# Mutational analysis of a minibinder against a tetratricopeptide repeat protein

The target was a tetratricopeptide repeat-containing protein from Gammaproteobacteria.

Target sequence: MATSKRVLGTEHPNTLANLNNLAGLYQAQGRYGEAEPLYQSILASRERVLGAEHPDTLLSLNNLAGLYYTQDRYSEAEPLFQRALAVSKRVLGDEHPYTIASLSGLAELYRKQEL

Starting binder sequence: MMTRRERWAKAFEEMKKHVLENGSKKDMYRLFADYEDTVPEDEKEEALSFFVDRIEDFLEKREKAQ

Here is the predicted structure of the unmutated complex.
């Protein structure tokens, strides 16, 4: 690989979008063990291909954080929500759905964590 | 009768007071989560936007002051 970043077929935007939809379906069915590796792979690919501040990468952060939160895995969800909130607020603004989702997720996480 | 933004501002001032007197960063988020449950659904997105800006700004300034 002399000088160019390789984009594999599984990292194509359409493929990642389809995998994200599949992960969401698994999550809605309570199939967290099947959703998690998909969300992790999508996040890693989007970070590599699109960068850490791209809206799609921020969506992936919220999705993975939400999956961890649903499983009461607060120590794993918290840094993802924190990162998503900080970056989304700076890049997308306070009114963007991703920024709002990150705030709500982090707030709920801290409330549940105390219980 | 207060406007929606006036209600949110009053709630935020009360949250700040609690945190400055006795609370932690996490308490701010917990108070917000409790308040969010009381916000009518048709106000929720706008309210969240209002609080995003103010909560993060307040907590950042508080950390720098320590």
């Amino acid at each position: 690989m002399a000088t160019s970043k390789r984009v594999l077929g599984t990292e194509h935007p359409n493929t990642l979008a389809n995998l994200n939809n599949l992960a969401g379906l698994y999550q809605a069915q309570g199939r967290y063990g099947e959703a998690e590796p998909l969300y992790q792979s999508i996040l890693a690919s989007r970070e590599r291909v699109l960068g850490a501040e791209h809206p799609d990468t921020l969506l992936s952060l919220n999705n993975l954080a939400g999956l961890y939160y649903t499983q009461d895995r607060y120590s794993e969800a918290e840094p993802l929500f924190q990162r998503a909130l900080a970056v989304s607020k700076r890049v997308l603004g306070d009114e963007h759905p991703y920024t709002i989702a990150s705030l709500s997720g982090l707030a709920e996480l801290y409330r549940k964590q105390e219980l | 009768m207060m406007t929606r933004r006036e209600r949110w501002a009053k709630a935020f001032e009360e949250m700040k007071k609690h945190v400055l007197e006795n609370g932690s960063k996490k308490d701010m988020y917990r108070l917000f989560a409790d308040y969010e449950d009381t916000v009518p659904e048709d106000e929720k997105e706008e309210a969240l936007s209002f609080f995003v800006d103010r909560i993060e700004d307040f907590l950042e300034k508080r950390e720098k002051a320590q």

All structures and outcomes below were computed, and none was confirmed by experiment.

## 1. Variant F32Y+E56I

In the starting binder, the first reference, F32 on helix 2 lay against target L103 and A107, and E56 on helix 3 against target L85 and K89. The variant was strongly disfavored by the calculation and could not be placed reliably on the target. A hydroxyl added to a nonpolar contact may have been costly, but the two mutations could not be separated.

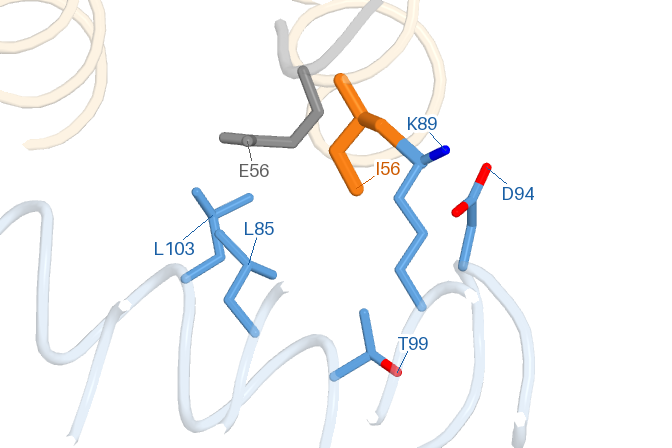
E56I near target L85, K89 and L103, with the old side chain in gray, the new one in orange and target residues in blue. Throughout, dashed lines are the polar contacts of just the one model drawn; a bond that most other predictions lack is treated as absent in the text.

## 2. Variant F51H+D53S

On helix 3, F51 only grazed target L103, while D53 formed a salt bridge with target K89 but sat beside the like-charged D94. The calculation found little difference, and the reference was kept. H51 made no lasting contact, S53 rested against D94, and binder E60 took over the bridge to K89, which may have offset the loss.

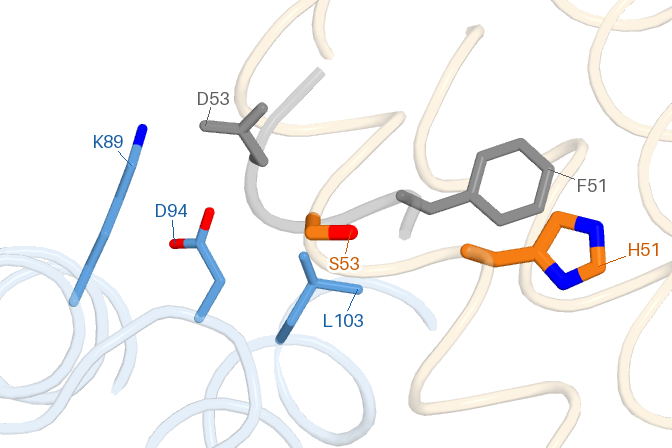
F51H and D53S with target K89, D94 and L103.

## 3. Variant R5K+E56I

R5 on helix 1 had no persistent target contact, whereas E56 touched target L85 and K89. The pair was computed to be highly unfavorable, with no dependable binding geometry. Since R5K was conservative and outside the interface, E56I was the likelier cause, at least among these neighboring residues.

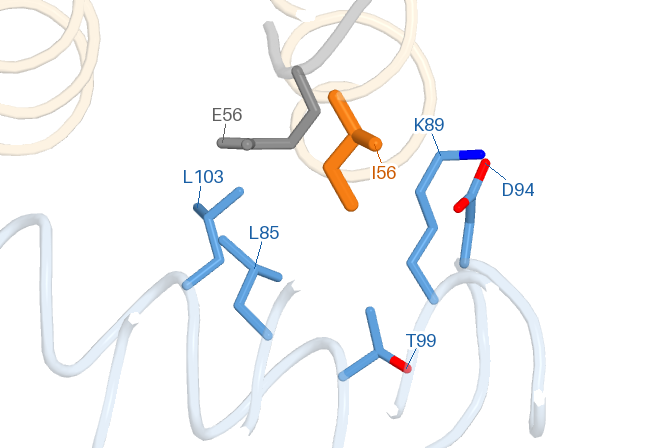
E56I with target L85, K89, D94 and L103.

## 4. Variant Y29V+R30Q+E36S

On helix 2, Y29 covered target L103, L106, A107 and Y110. R30 lay against target Y110, hydrogen-bonded to its backbone and paired with E114, while E36 hydrogen-bonded to target S104 near the like-charged E108. The calculation heavily disfavored the variant and left its placement uncertain. Valine probably could not cover the nonpolar surface spanned by the tyrosine ring, although the other mutations may have contributed.

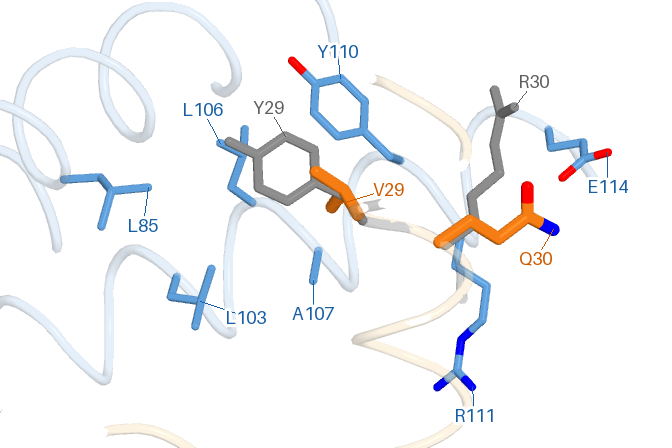
Y29V and R30Q overlaid on the reference pose, near target L103, L106, Y110 and E114.

## 5. Variant A33E+L48I+E56Q

A33 sat against target A107 and R111, its backbone hydrogen-bonded to the latter. L48 on helix 3 touched target I100, and E56 touched L85 and K89. The combination was computed to be very unfavorable, and no trustworthy complex emerged. Among the possible causes, glutamate may have been too large for the alanine's space and too close to target E108.

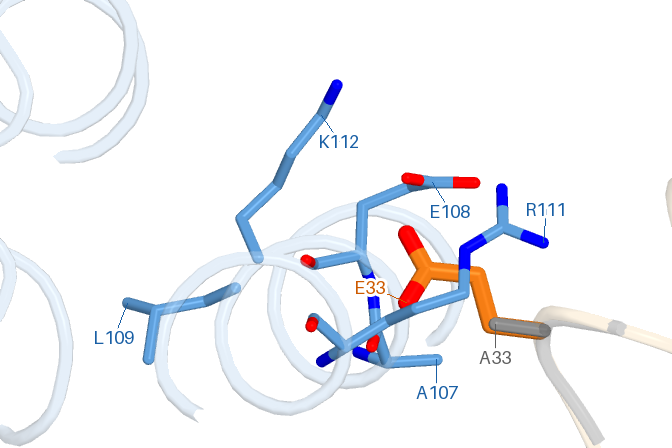
A33E overlaid on the reference pose, near target A107, E108 and R111.

## 6. Variant R30D+E36Y

R30 engaged target Y110 and E114, and E36 hydrogen-bonded to target S104. This variant was sharply disfavored by the calculation, which found no convincing arrangement of the chains. Aspartate would have faced E114 with a like charge and offered Y110 little nonpolar surface, while tyrosine may have crowded S104.

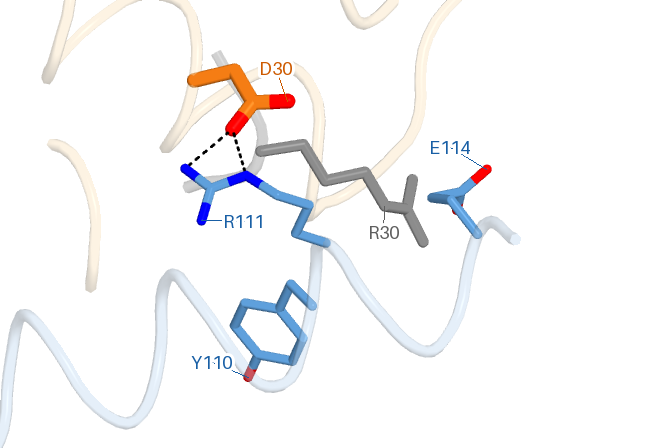
R30D with target Y110, R111 and E114.

## 7. Variant D34W+S49E+D53E

D34 on helix 2 formed a salt bridge with target R111. On helix 3, S49 touched target E95, and D53 lay between K89 and D94. The calculation strongly disfavored these mutations, and the binding mode was unresolved. Plausibly, it hurt both to lose a partner for R111 and to add negative charge beside the acidic D94–E95 loop.

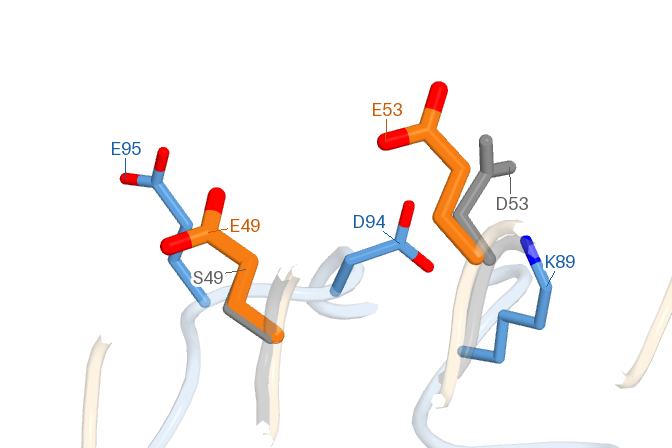
S49E and D53E overlaid on the reference pose, near target K89, D94 and E95.

## 8. Variant K25A+A33V

K25 on helix 2 made no regular contact, while A33 fitted against target A107 and R111. The result was computed to be highly unfavorable, without a reliable docked structure. As K25 lay outside the interface, the simplest inference was that even valine was too bulky where A33 approached the target helix.

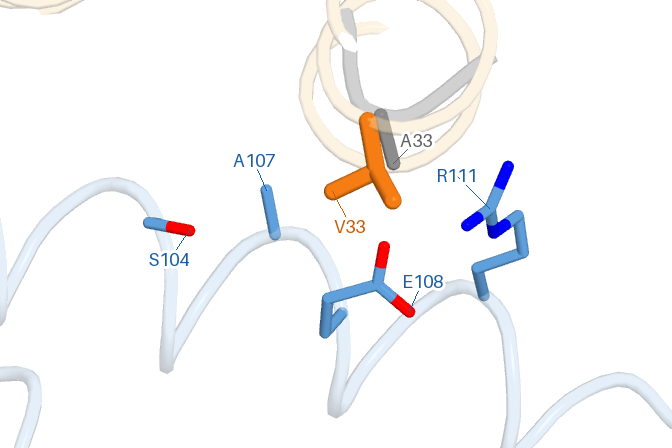
A33V overlaid on the reference pose, near target S104, A107 and R111.

## 9. Variant R30G+D37T

R30 contacted target Y110 and E114, and D37 on helix 2 paired with target R111 while lying near E108. Heavily disfavored by the calculation, the variant had no well-defined position on the target. Glycine would have removed the side-chain contacts and may have loosened the helix, while threonine could not supply a salt bridge.

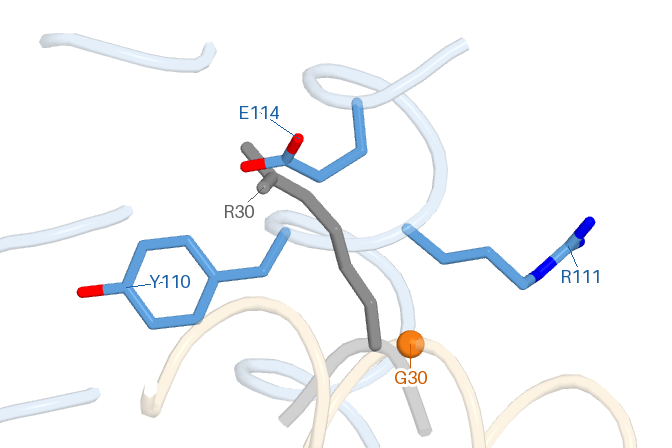
R30G with target Y110, R111 and E114.

## 10. Variant D34W+V52Y

D34 paired with target R111, and V52 on helix 3 nestled among target K89, D94, T99 and L103. The calculation returned a very unfavorable result and no credible complex. Tyrosine may have overfilled the valine's recess, though the missing salt bridge could also have been responsible.

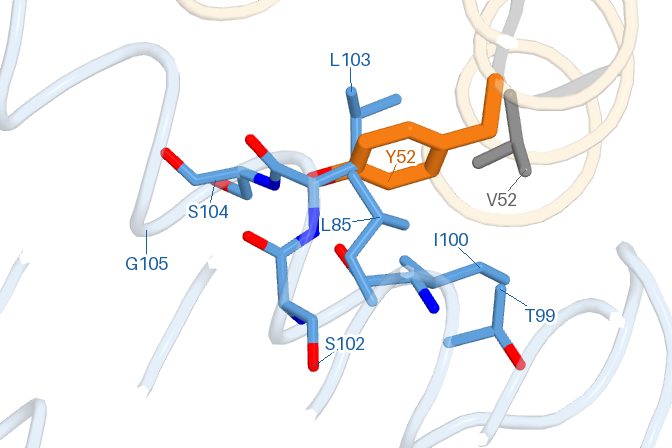
V52Y overlaid on the reference pose, near target T99, I100 and L103.

## 11. Variant R30F+A33E

R30 reached target Y110 and E114, one helical turn from A33, which met target A107 and R111. These mutations were strongly disfavored, and the predicted orientation was unreliable. This third setback involving A33 supported a size limit there, without clearing the aromatic ring at position 30.

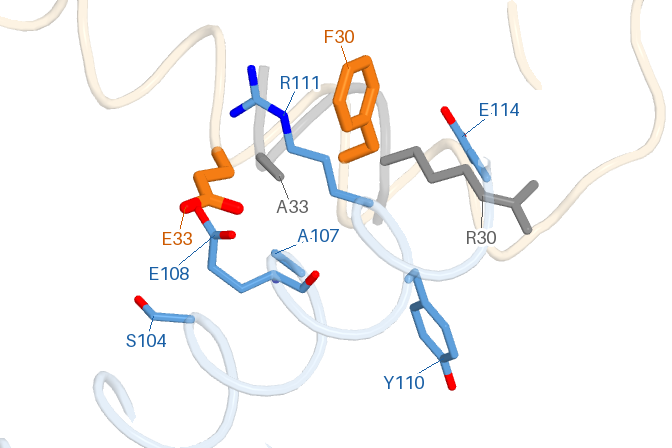
R30F and A33E with target A107, E108, Y110 and R111.

## 12. Variant R30W+S49Y+D53N

R30 lay along target Y110 and E114, S49 touched target E95, and D53 bridged to K89. The variant was computed to be far less favorable than the reference and could not be docked with certainty. Two large rings may have obstructed close approach at opposite ends of the interface, but no contacts were available to test this.

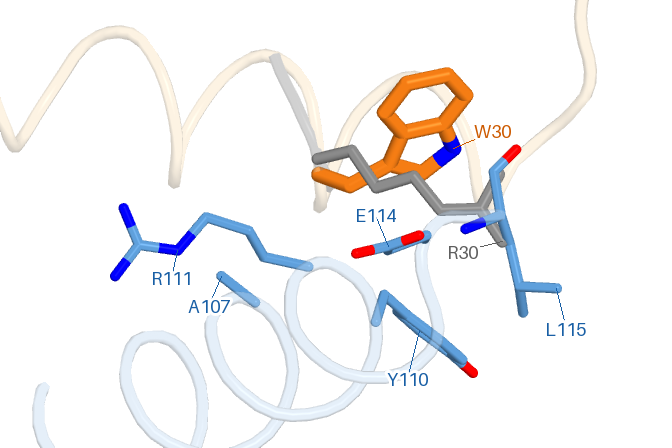
R30W with target Y110, R111 and E114.

## 13. Variant K25M+L48F+E56K

K25 had no consistent partner, L48 contacted target I100, and E56 lay against target L85 and K89. The calculation disfavored this set by a wide margin and settled on no dependable placement. Lysine may have been repelled by K89, or phenylalanine may have fitted poorly against I100.

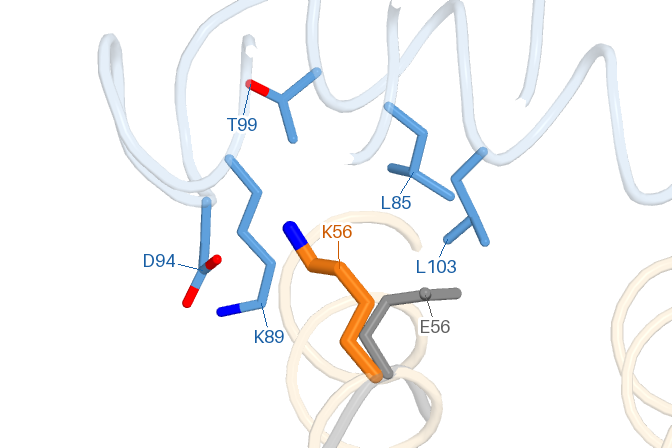
E56K overlaid on the reference pose, near target L85, K89 and D94.

## 14. Variant V52Y+D53L

V52 occupied the recess bounded by target K89, D94, T99 and L103, and D53 paired with K89. The outcome was computed to be highly unfavorable, with the geometry left in doubt. Crowding by tyrosine was again plausible, as was a mismatch between leucine and the charged surface. The starting design remained the reference.

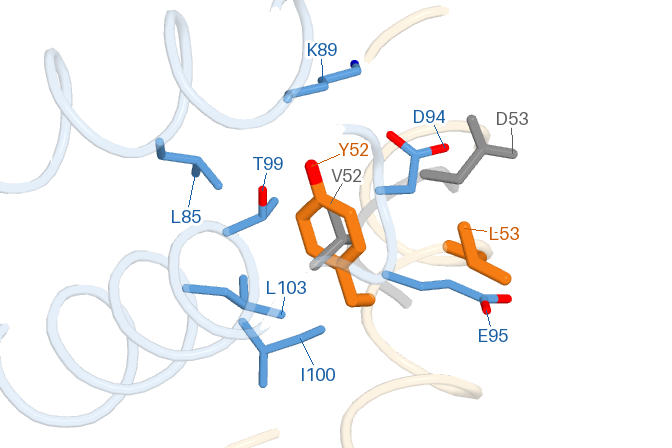
V52Y and D53L with target K89, D94, T99 and L103.

## 15. Variant S49A+D53S

S49 touched target E95, and D53 was attracted to target K89 but lay close to the acidic D94. This variant was favored by the calculation and became the reference. A49 kept the E95 contact, and S53 hydrogen-bonded to D94, apparently turning a repulsion into an attraction. Because D53S had been neutral alongside F51H, the helix-favoring alanine or the retention of F51 may also have mattered.

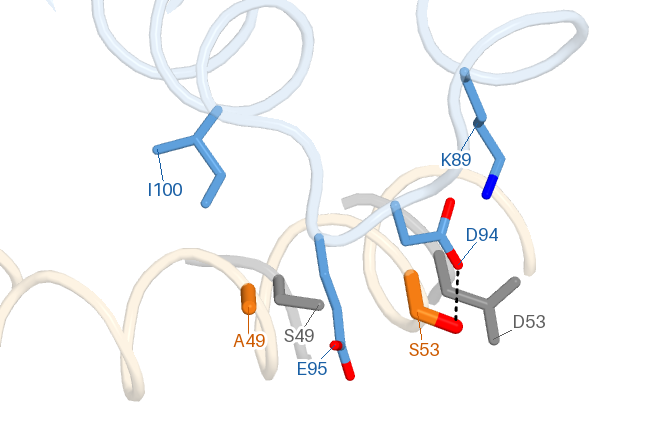
S49A and D53S with target K89, D94 and E95.

## 16. Variant S24T+F32Y+E56I

In the new reference, the loop residue S24 had no stable contact, F32 met target L103 and A107, and E56 met L85 and K89. The calculation strongly disfavored the variant, and its position was indeterminate. The small residues at 49 and 53 evidently did not rescue F32Y+E56I, assuming S24T had little effect.

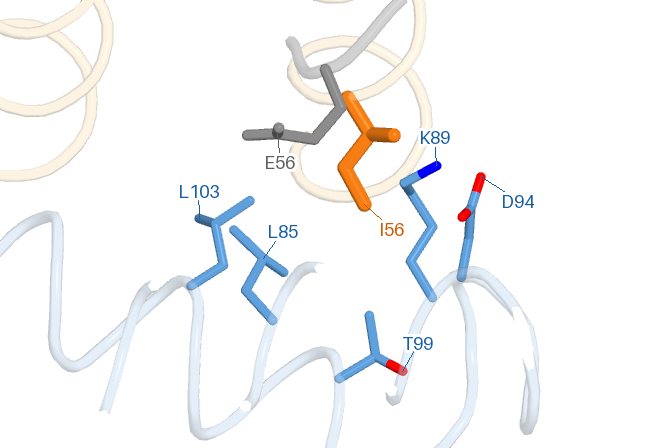
E56I with target L85, K89, T99 and L103.

## 17. Variant V52S+E56I

V52 now touched target D94, I100 and L103, while E56 still contacted L85 and K89. The pair was computed to be favorable and was carried forward. S52 hydrogen-bonded to the backbone of D94, and I56 lay against K89 and D94. Elsewhere, binder I55 reached L103, S53 shifted to E95 and E60 bridged to K89, although E36 lost its hydrogen bond to S104.

Every earlier variant containing E56I had retained V52. The smaller serine may have let helix 3 settle so that isoleucine fitted, but neither mutation was tested alone.

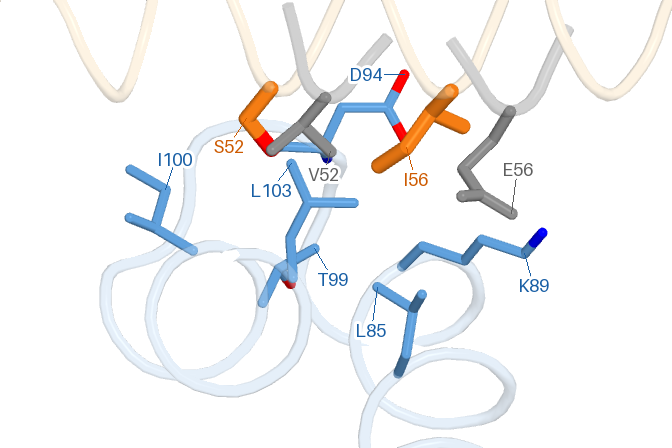
V52S and E56I with target L85, K89, D94 and L103.

## 18. Variant R30I+D57K+R62Y

R30 still held its hydrogen bond to target Y110 and its salt bridge with E114, whereas D57 and R62 on helix 3 had no regular partners. The calculation favored this variant, which became the reference. I30 lay against target Y110, R111 and E114, K57 formed a salt bridge with target D94, and Y62 stayed out of contact. Binder F32 lost its contact with A107.

The arginine's polar bonds were thus dispensable in this setting. Compact nonpolar contact at 30 and a complementary charge at 57 could each explain the gain.

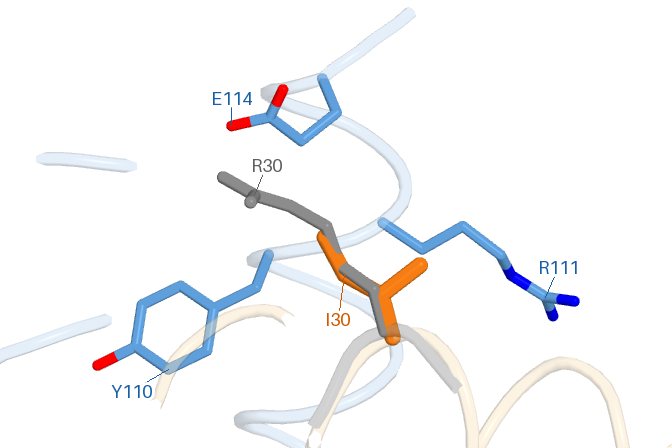
R30I with target Y110, R111 and E114.

## 19. Variant K26T+D37W+I56M

K26 on helix 2 rested against target Y110, D37 paired with target R111, and I56 touched K89 and D94. The variant was computed to be very unfavorable, and the reference stood. T26 kept its contact, W37 hydrogen-bonded to target E108, and M56 extended to target L85 and L103 as well. However, R111 lost its salt bridges with binder positions 34 and 37 and its hydrogen bond to the A33 backbone. That loss probably outweighed the added contacts.

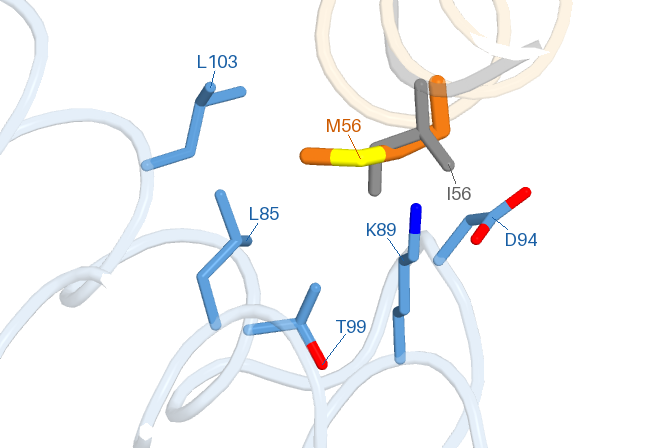
I56M with target L85, K89, D94 and L103.

## What the predictions favor

The best design was variant 18, carrying R30I+S49A+V52S+D53S+E56I+D57K+R62Y. It was computed to be far more favorable than the start, with a confidently modelled interface.

Final binder sequence: MMTRRERWAKAFEEMKKHVLENGSKKDMYILFADYEDTVPEDEKEEALAFFSSRIIKFLEKYEKAQ

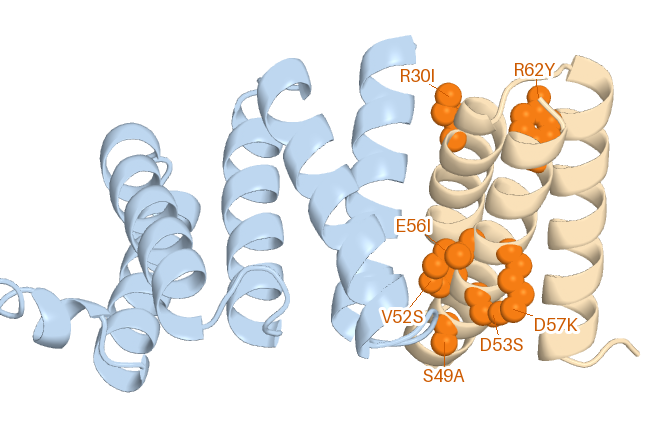
The whole final complex, with the target in pale blue, the binder in pale orange and side chains that differ from the start as orange spheres.

Since mutations always came in groups, the preferences at single positions remain inferences. On binder helix 2, the predictions favored nonpolar cover for target L103, L106, A107 and Y110, supplied by Y29, F32 and the moderately sized I30, with K26 alongside. They also favored alanine at 33 and acidic residues at 34 and 37, which together held target R111.

On helix 3, the preferred design placed small residues at 49, 52 and 53 against the target's D94–E95 loop, with S52 bonding to its backbone. L48 and I55 covered target I100 and L103, and I56 was accepted only in the company of S52. Complementary charges completed the interface, with K57 facing target D94 and E60 facing K89.

The predictions argued against enlarging A33, removing the acidic partners of R111, placing aromatic rings at 30, 49 or 52, and adding negative charge beside the acidic loop.